The target is a 2Fe-2S ferredoxin-type domain-containing protein from Hymenobacteraceae: MPNLVVQNLANRVVKVAQGQTLLKALQADYIDWMHACGAKGRCTTCRLVVVEGLQHFGPLTESEEKCRAKGRLNDNERLACQCTLTGGDAIGLVPEQTKLPHLTYTD

The starting binder is an antibody Fv with a heavy chain (HC) and a light chain (LC): VH: QVQLVQSGAEVKKPGASVKVSCKASGYTFTGYGIHWVRQAPGQGLEWMGYIFPKNGVTKYNEKFKGKATMTSDTSASTAYMELSSLRSDDTAVYYCARQIVTQRKLDYWGQGTTVTVSS VL: DIVMTQSPSTLSASVGDRVTITCKASQSIMELVAWYQQKPGKAPKLLISDADDLESGVPSRFSGSGSGTEFTLTISSLQPDDFATYFCQQKDQYPFTFGQGTKLEIK

Modelled complex:
Amino acid sequence: MPNLVVQNLANRVVKVAQGQTLLKALQADYIDWMHACGAKGRCTTCRLVVVEGLQHFGPLTESEEKCRAKGRLNDNERLACQCTLTGGDAIGLVPEQTKLPHLTYTD
Amino acid sequence: QVQLVQSGAEVKKPGASVKVSCKASGYTFTGYGIHWVRQAPGQGLEWMGYIFPKNGVTKYNEKFKGKATMTSDTSASTAYMELSSLRSDDTAVYYCARQIVTQRKLDYWGQGTTVTVSS
Amino acid sequence: DIVMTQSPSTLSASVGDRVTITCKASQSIMELVAWYQQKPGKAPKLLISDADDLESGVPSRFSGSGSGTEFTLTISSLQPDDFATYFCQQKDQYPFTFGQGTKLEIK
């Protein structure tokens, strides 16, 4: 079972089941994460900046491809509501623009 | 039942200040944001800012920096907004609204507080 | 700031009519728009979030659509209770901004 490490949330470790989106894994561990469009992949507020292990993610979804085409999702970013971990562990961080006011970030 | 009950109408002279309260009930006060929105007579809605009561973090619309000060009292489940140096164009209805922070959603609104500034 | 422009400013219609109100954003906000209903002397009531998500307790005759810069609110068969002022609001970035409002009046 792959682990996601959220670097700027004090290196919090989250277990990600096969086929589970990162957002669902985060919610299962009671970690609040921005998803302004309701996790539909139609916004980028749920994006994760991938520091390490980008090759371990499942394929880009159609929604992610659209966001990249519009310049709102960078090559090192995945939408937590859309993406899965299929090939191993990853390290990511919460972007500055989507930080929540009630959480303490370690960066 | 989620409720936001605001303080009553205020009539003030130019140069005075006013503090509007917004008392929350029916939910965990520290789990949600509180936003303030104004509506001048016959006009649309204008976002003023928010406070997150758990840690006191605020964000202001630049237009209202120096005019508005947002605070909260978690023991009383009450948010406050103080307006300073009142002018006649501060005459409006002021609303508080609860925010679901992870979706930026304003789901429940107070009844509004009318502030009238006249000489 | 993102400018939200509604049309029309005033709309006259009869009970049973299908009504459409349009909101245009000055830049793409993906689907990060909400719609509110406001009756005289009352606070706004959230009807729709994320362009098309009906809030709990809102009648199914209300619907929303749109993406990018253009959004619509539709009432499929007007009821007497629906005569009010309607506002769109973007939630893509702070400051949150509202359309100027559309007053829906009985014909």

The site is made of target loops. The LC faces basic Lys40, Arg42 and Arg72, along with the small residues Ala36, Cys37 and Cys43. The HC covers Asp32 to His35 and Leu100 to His102.

Binder residues carry an HC or LC label, and unlabelled residues belong to the target. Numbering runs sequentially along each chain. Effects on binding are predicted in silico from computed structures, with nothing measured. Each step is compared with the working design, the best variant up to that point.

Q: What does LC p.Glu31Val do in CDR-L1?

A: The modelled interface improves, and this becomes the working design. Glutamate lies against Arg42 and forms a salt bridge with it, while valine keeps only the packing. Nearby, LC Asp50 gains a backbone hydrogen bond with Arg42, and LC Asp52 loses its bridge to Lys40. A compact, neutral side chain may fit better among these acidic neighbours.

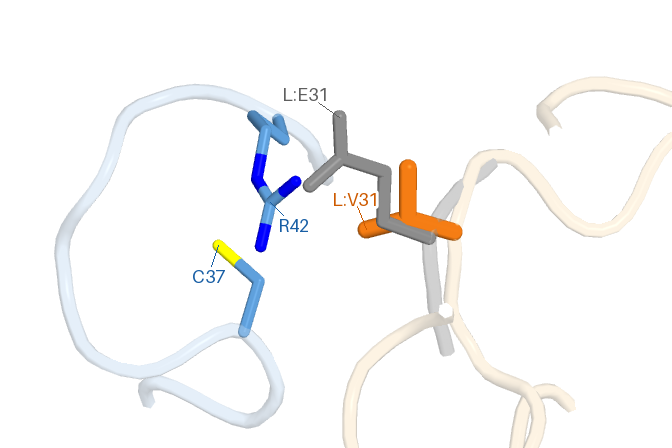
LC p.Glu31Val is shown with the old side chain gray, the new one orange, and target Cys37 and Arg42 blue. Here and below, any dashes link polar atoms that lie close in one sampled model; some don't hold up in repeat predictions, and the text doesn't count them.

Q: How does LC p.Asp53Gln fare in CDR-L2?

A: It ranks about level, so the working design stands. A salt bridge to Lys40 becomes a hydrogen bond, suggesting that a neutral polar partner serves this lysine about as well as an acid.

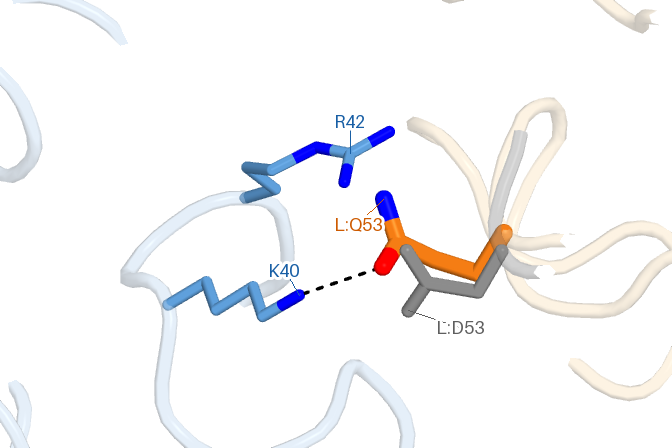
LC p.Asp53Gln is shown with target Lys40 and Arg42.

Q: What follows from LC p.Met30Asp in CDR-L1 together with LC p.Asp53Ser?

A: The pair ranks higher and is carried forward. Methionine rests on Cys43, Thr44 and Arg72. Aspartate gives up Thr44 but adds a salt bridge to Arg72, while LC Ser53 hydrogen-bonds to Lys40 in place of the old bridge. Matching the charge of Arg72 plausibly helps, though neither substitution is tested alone.

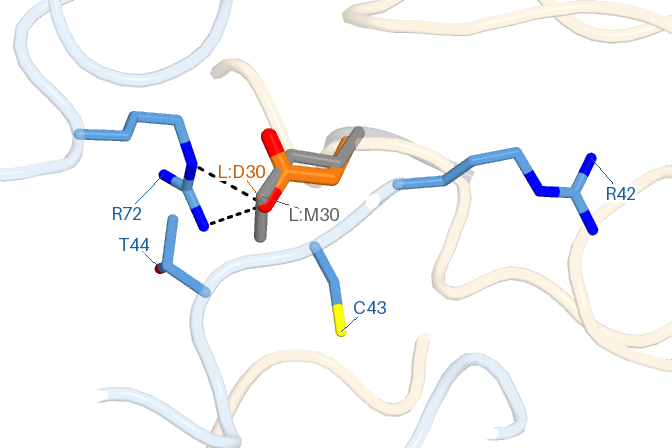
LC p.Met30Asp appears with target Arg42, Cys43, Thr44 and Arg72.

Q: What about HC p.Asn55Phe in CDR-H2 with LC p.Val31Ile?

A: The modelled interface deteriorates sharply, and both are dropped. Phenylalanine leans on His102 but cannot make asparagine's hydrogen bond to the Pro101 backbone. Isoleucine keeps Arg42 and also reaches Cys37. The lost bond, the added bulk or both could be responsible.

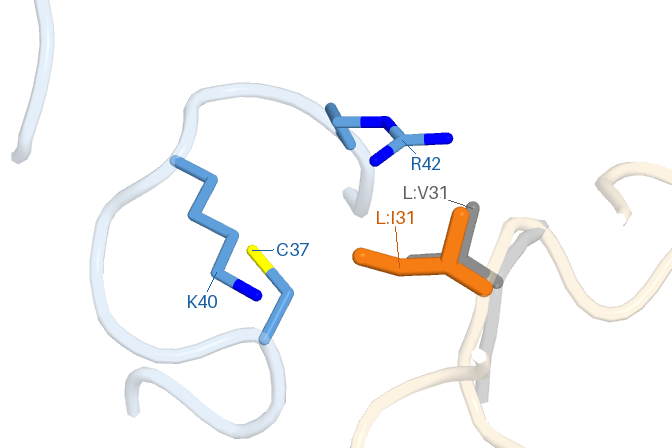
LC p.Val31Ile is drawn with target Cys37, Lys40 and Arg42.

Q: How do LC p.Ile29Trp in CDR-L1 and LC p.Asp50Lys in CDR-L2 fare together?

A: They rank far lower and are set aside. In the working design, LC Ile29 only grazes Arg72, while LC Asp50 sits against Cys37 and shares a backbone hydrogen bond with Arg42. The variant cannot be placed reliably on the target, so its contacts are unknown. A bulky ring might distort the loop, and lysine brings positive charge toward a basic surface.

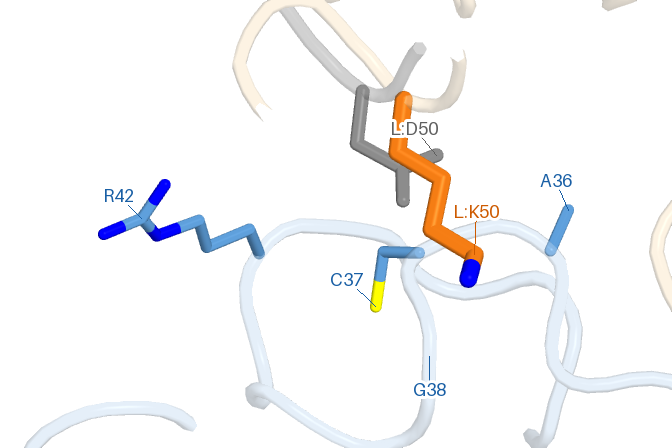
LC p.Asp50Lys is shown with target Ala36, Cys37, Gly38 and Arg42.

Q: What happens with HC p.Phe52Pro in CDR-H2 and HC p.Arg104Ile in CDR-H3?

A: The ranking falls steeply, and neither is kept. Proline retains the phenylalanine's contact with Pro101 but loses His102. Isoleucine still meets Met34 but lacks arginine's hydrogen bond to the Gln97 backbone. Both losses may matter, and proline could also reshape its loop.

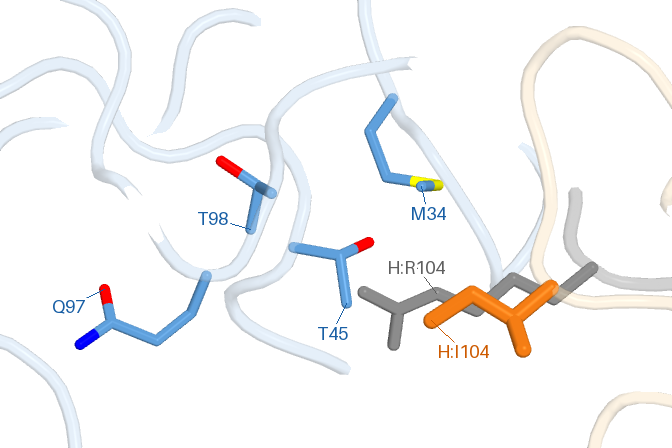
HC p.Arg104Ile appears with target Met34, Thr45, Gln97 and Thr98.

Q: What does LC p.Leu32Tyr do in CDR-L1?

A: The modelled interface deteriorates greatly, so leucine stays. It nestles against Ala36, Cys37 and Cys43, whereas the tyrosine variant yields no dependable arrangement of the complex. The spot may be too tight for a larger ring with a polar tip.

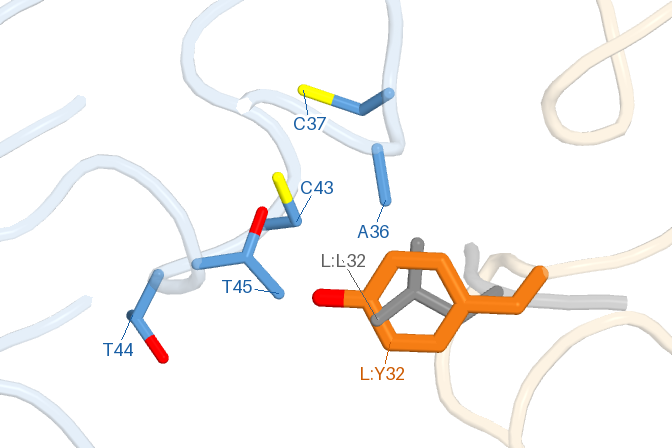
LC p.Leu32Tyr is drawn with target Ala36, Cys37, Cys43, Thr44 and Thr45.

Q: How about HC p.Gln103Ser in CDR-H3 with LC p.Ser53Glu?

A: This step ranks lower and is not retained. The glutamine brushes Met34, His35 and Ala36, and serine loses the touch on His35. LC Glu53 replaces a hydrogen bond to Lys40 with salt bridges to Lys40 and Arg42, and HC Thr102 gains a backbone hydrogen bond with Ala36. These mostly added contacts do not explain the decline.

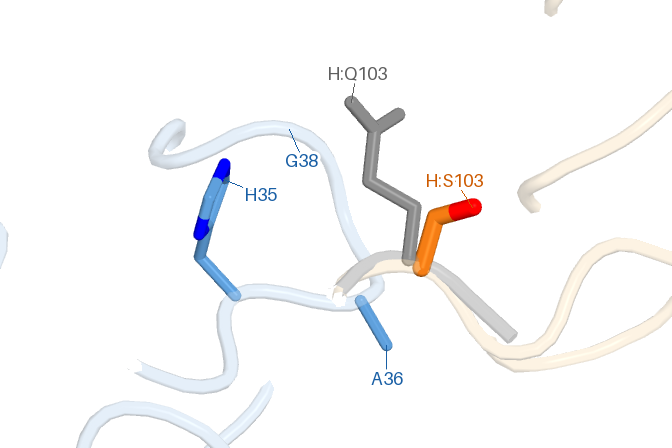
HC p.Gln103Ser is shown with target His35, Ala36 and Gly38.

Q: What is the effect of LC p.Asp30Ser?

A: The modelled interface deteriorates, and aspartate remains. Serine only skims Arg42 and Cys43, giving up the close packing and the salt bridge to Arg72. That arginine also loses its backbone hydrogen bond with LC Ser28 and its bridge to LC Asp92, while HC Arg104 lets go of Gln97. The aspartate appears to steady a wider network.

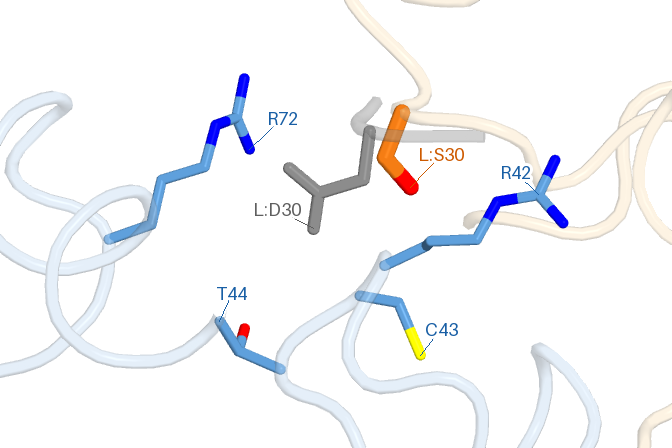
LC p.Asp30Ser appears with target Arg42, Cys43, Thr44 and Arg72.

Q: Where does HC p.Phe52Lys rank?

A: Lower than the working design, which is unchanged. Phenylalanine spans Pro101 and His102, but lysine reaches only His102. A flat ring probably covers this pair better than a flexible, charged chain.

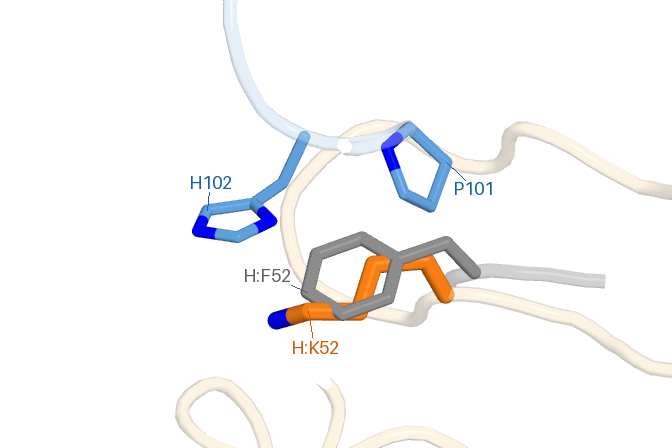
HC p.Phe52Lys is drawn with target Pro101 and His102.

Q: What happens when LC p.Val31Glu restores the starting residue?

A: The design ranks lower, so valine stays. Glutamate keeps the packing on Arg42 and regains its salt bridge, and LC Asp52 again pairs with Lys40. As in the first step, these bridges may not repay the cost of crowding acids together and partly removing them from water.

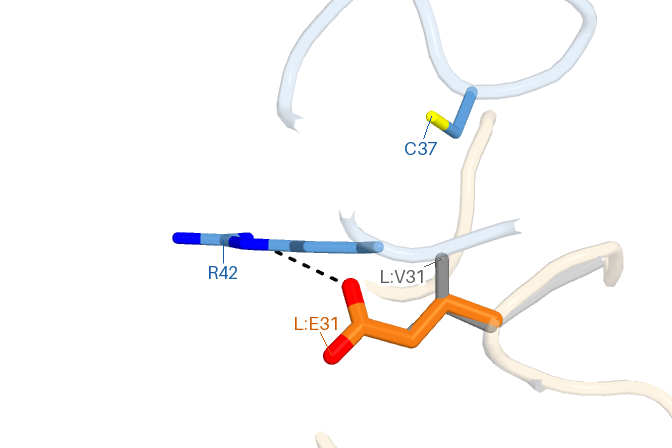
LC p.Val31Glu is shown with target Cys37 and Arg42.

Q: How does LC p.Asp50Lys fare alone?

A: The modelled interface deteriorates, and the substitution is dropped. Lysine contacts Ala36 as well as Cys37, but the backbone hydrogen bond with Arg42 disappears. So do the hydrogen bonds from LC Ser53 to Lys40 and from LC Lys91 to the Ala36 backbone. Charge repulsion is a likely cause. The steeper fall in the earlier pairing suggests that LC Trp29 adds its own penalty there.

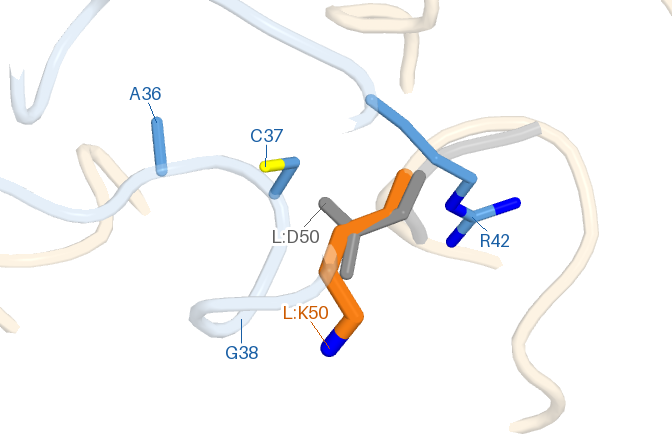
LC p.Asp50Lys appears with target Ala36, Cys37, Gly38 and Arg42.

Q: What comes of LC p.Ser28Tyr in CDR-L1 with LC p.Asp52Ser in CDR-L2?

A: The ranking is essentially unchanged, and the working design stands. Tyrosine keeps the backbone hydrogen bond with Arg72, lies against Lys70 and Arg72, and hydrogen-bonds to Lys70. LC Ser52 holds Arg42 by a hydrogen bond instead of a salt bridge, while LC Asp50 gains a bridge to Lys40. The substitutions may offset each other, or each may matter little.

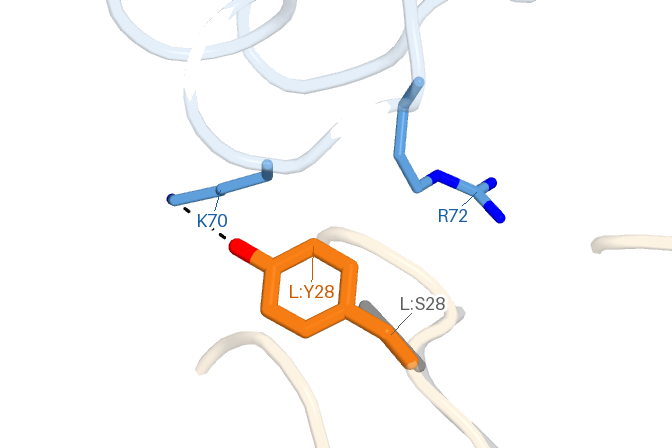
LC p.Ser28Tyr is drawn with target Lys70 and Arg72.

Q: What about HC p.Arg104Pro combined with LC p.Val31Glu?

A: The pair ranks far lower and is discarded. Proline meets Ala36 in place of arginine's contacts with Met34 and Gln97, and glutamate again bridges to Arg42. New contacts from HC Asn55 to His102 and from HC Val57 to Pro101 do not compensate. Since LC Glu31 alone costs less, proline probably adds to the loss, perhaps by constraining CDR-H3.

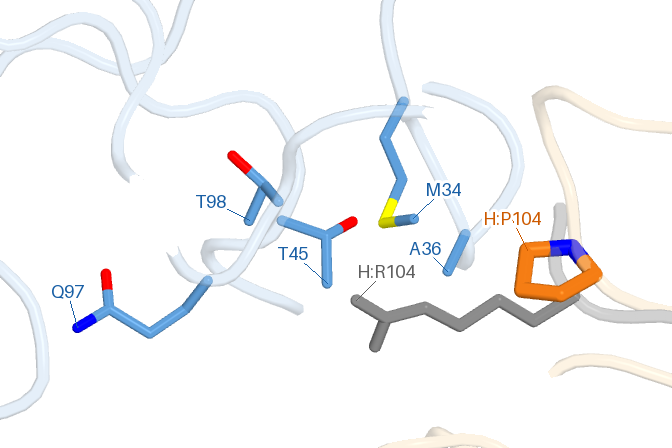
HC p.Arg104Pro is shown with target Met34, Ala36, Thr45, Gln97 and Thr98.

Q: What follows from HC p.Phe52His together with HC p.Gln99Glu in CDR-H3?

A: The modelled interface improves greatly, and both join the working design. Histidine, a smaller and more polar aromatic, covers Pro101 and His102 as phenylalanine does. HC Lys54 and HC Val101 now also press against His102, while LC Ser28 loses its backbone bond with Arg72. Neither HC Gln99 nor HC Glu99 makes lasting contact with the target, so any effect there is presumably indirect. Closer packing around His102 may contribute, but the gain cannot be assigned to either substitution.

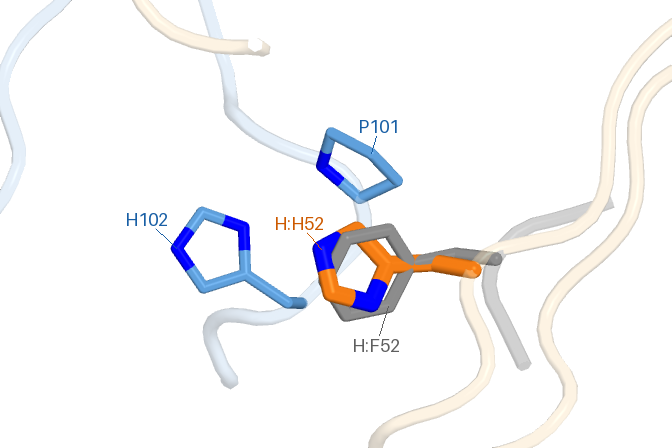
HC p.Phe52His appears with target Pro101 and His102.

The best design overall carries HC p.Phe52His, HC p.Gln99Glu, LC p.Met30Asp, LC p.Glu31Val and LC p.Asp53Ser, and its modelled interface ranks far higher than that of the start.

Its sequence is: VH: QVQLVQSGAEVKKPGASVKVSCKASGYTFTGYGIHWVRQAPGQGLEWMGYIHPKNGVTKYNEKFKGKATMTSDTSASTAYMELSSLRSDDTAVYYCAREIVTQRKLDYWGQGTTVTVSS VL: DIVMTQSPSTLSASVGDRVTITCKASQSIDVLVAWYQQKPGKAPKLLISDADSLESGVPSRFSGSGSGTEFTLTISSLQPDDFATYFCQQKDQYPFTFGQGTKLEIK

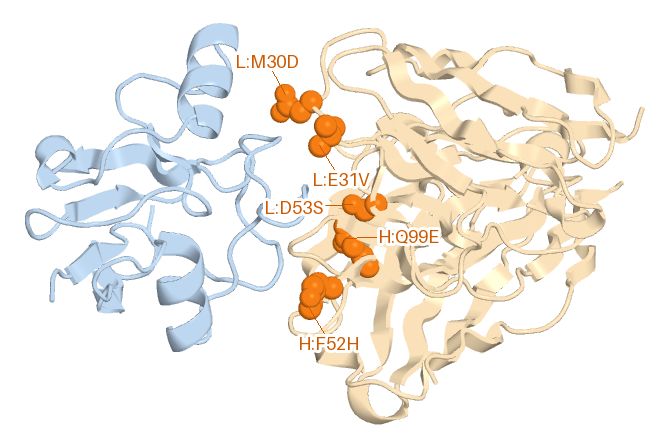
The whole final complex shows the target in pale blue, the binder in pale orange, and side chains that differ from the start as orange spheres.

On the LC side, the predictions favor carefully placed acids facing the basic loops: LC Asp30 and LC Asp92 at Arg72, and LC Asp50 near Arg42. Alongside them, they favor compact hydrophobic side chains, with LC Val31 on Arg42 and LC Leu32 on Ala36, Cys37 and Cys43. A neutral polar residue at LC position 53 appears sufficient for Lys40.

On the HC side, they favor an aromatic ring at HC position 52 over Pro101 and His102, best as histidine accompanied by HC Glu99. The top design also keeps HC Asn55, HC Thr102 and HC Arg104 hydrogen-bonded to the target backbone.

The predictions argue against lysine at LC position 50 or HC position 52, glutamate at LC position 31 and tyrosine at LC position 32. On evidence from paired substitutions only, they also discourage tryptophan at LC position 29, proline at HC position 52, and replacing HC Asn55 or HC Arg104 with nonpolar residues. Even against these basic loops, an added salt bridge is no guarantee of better predicted binding.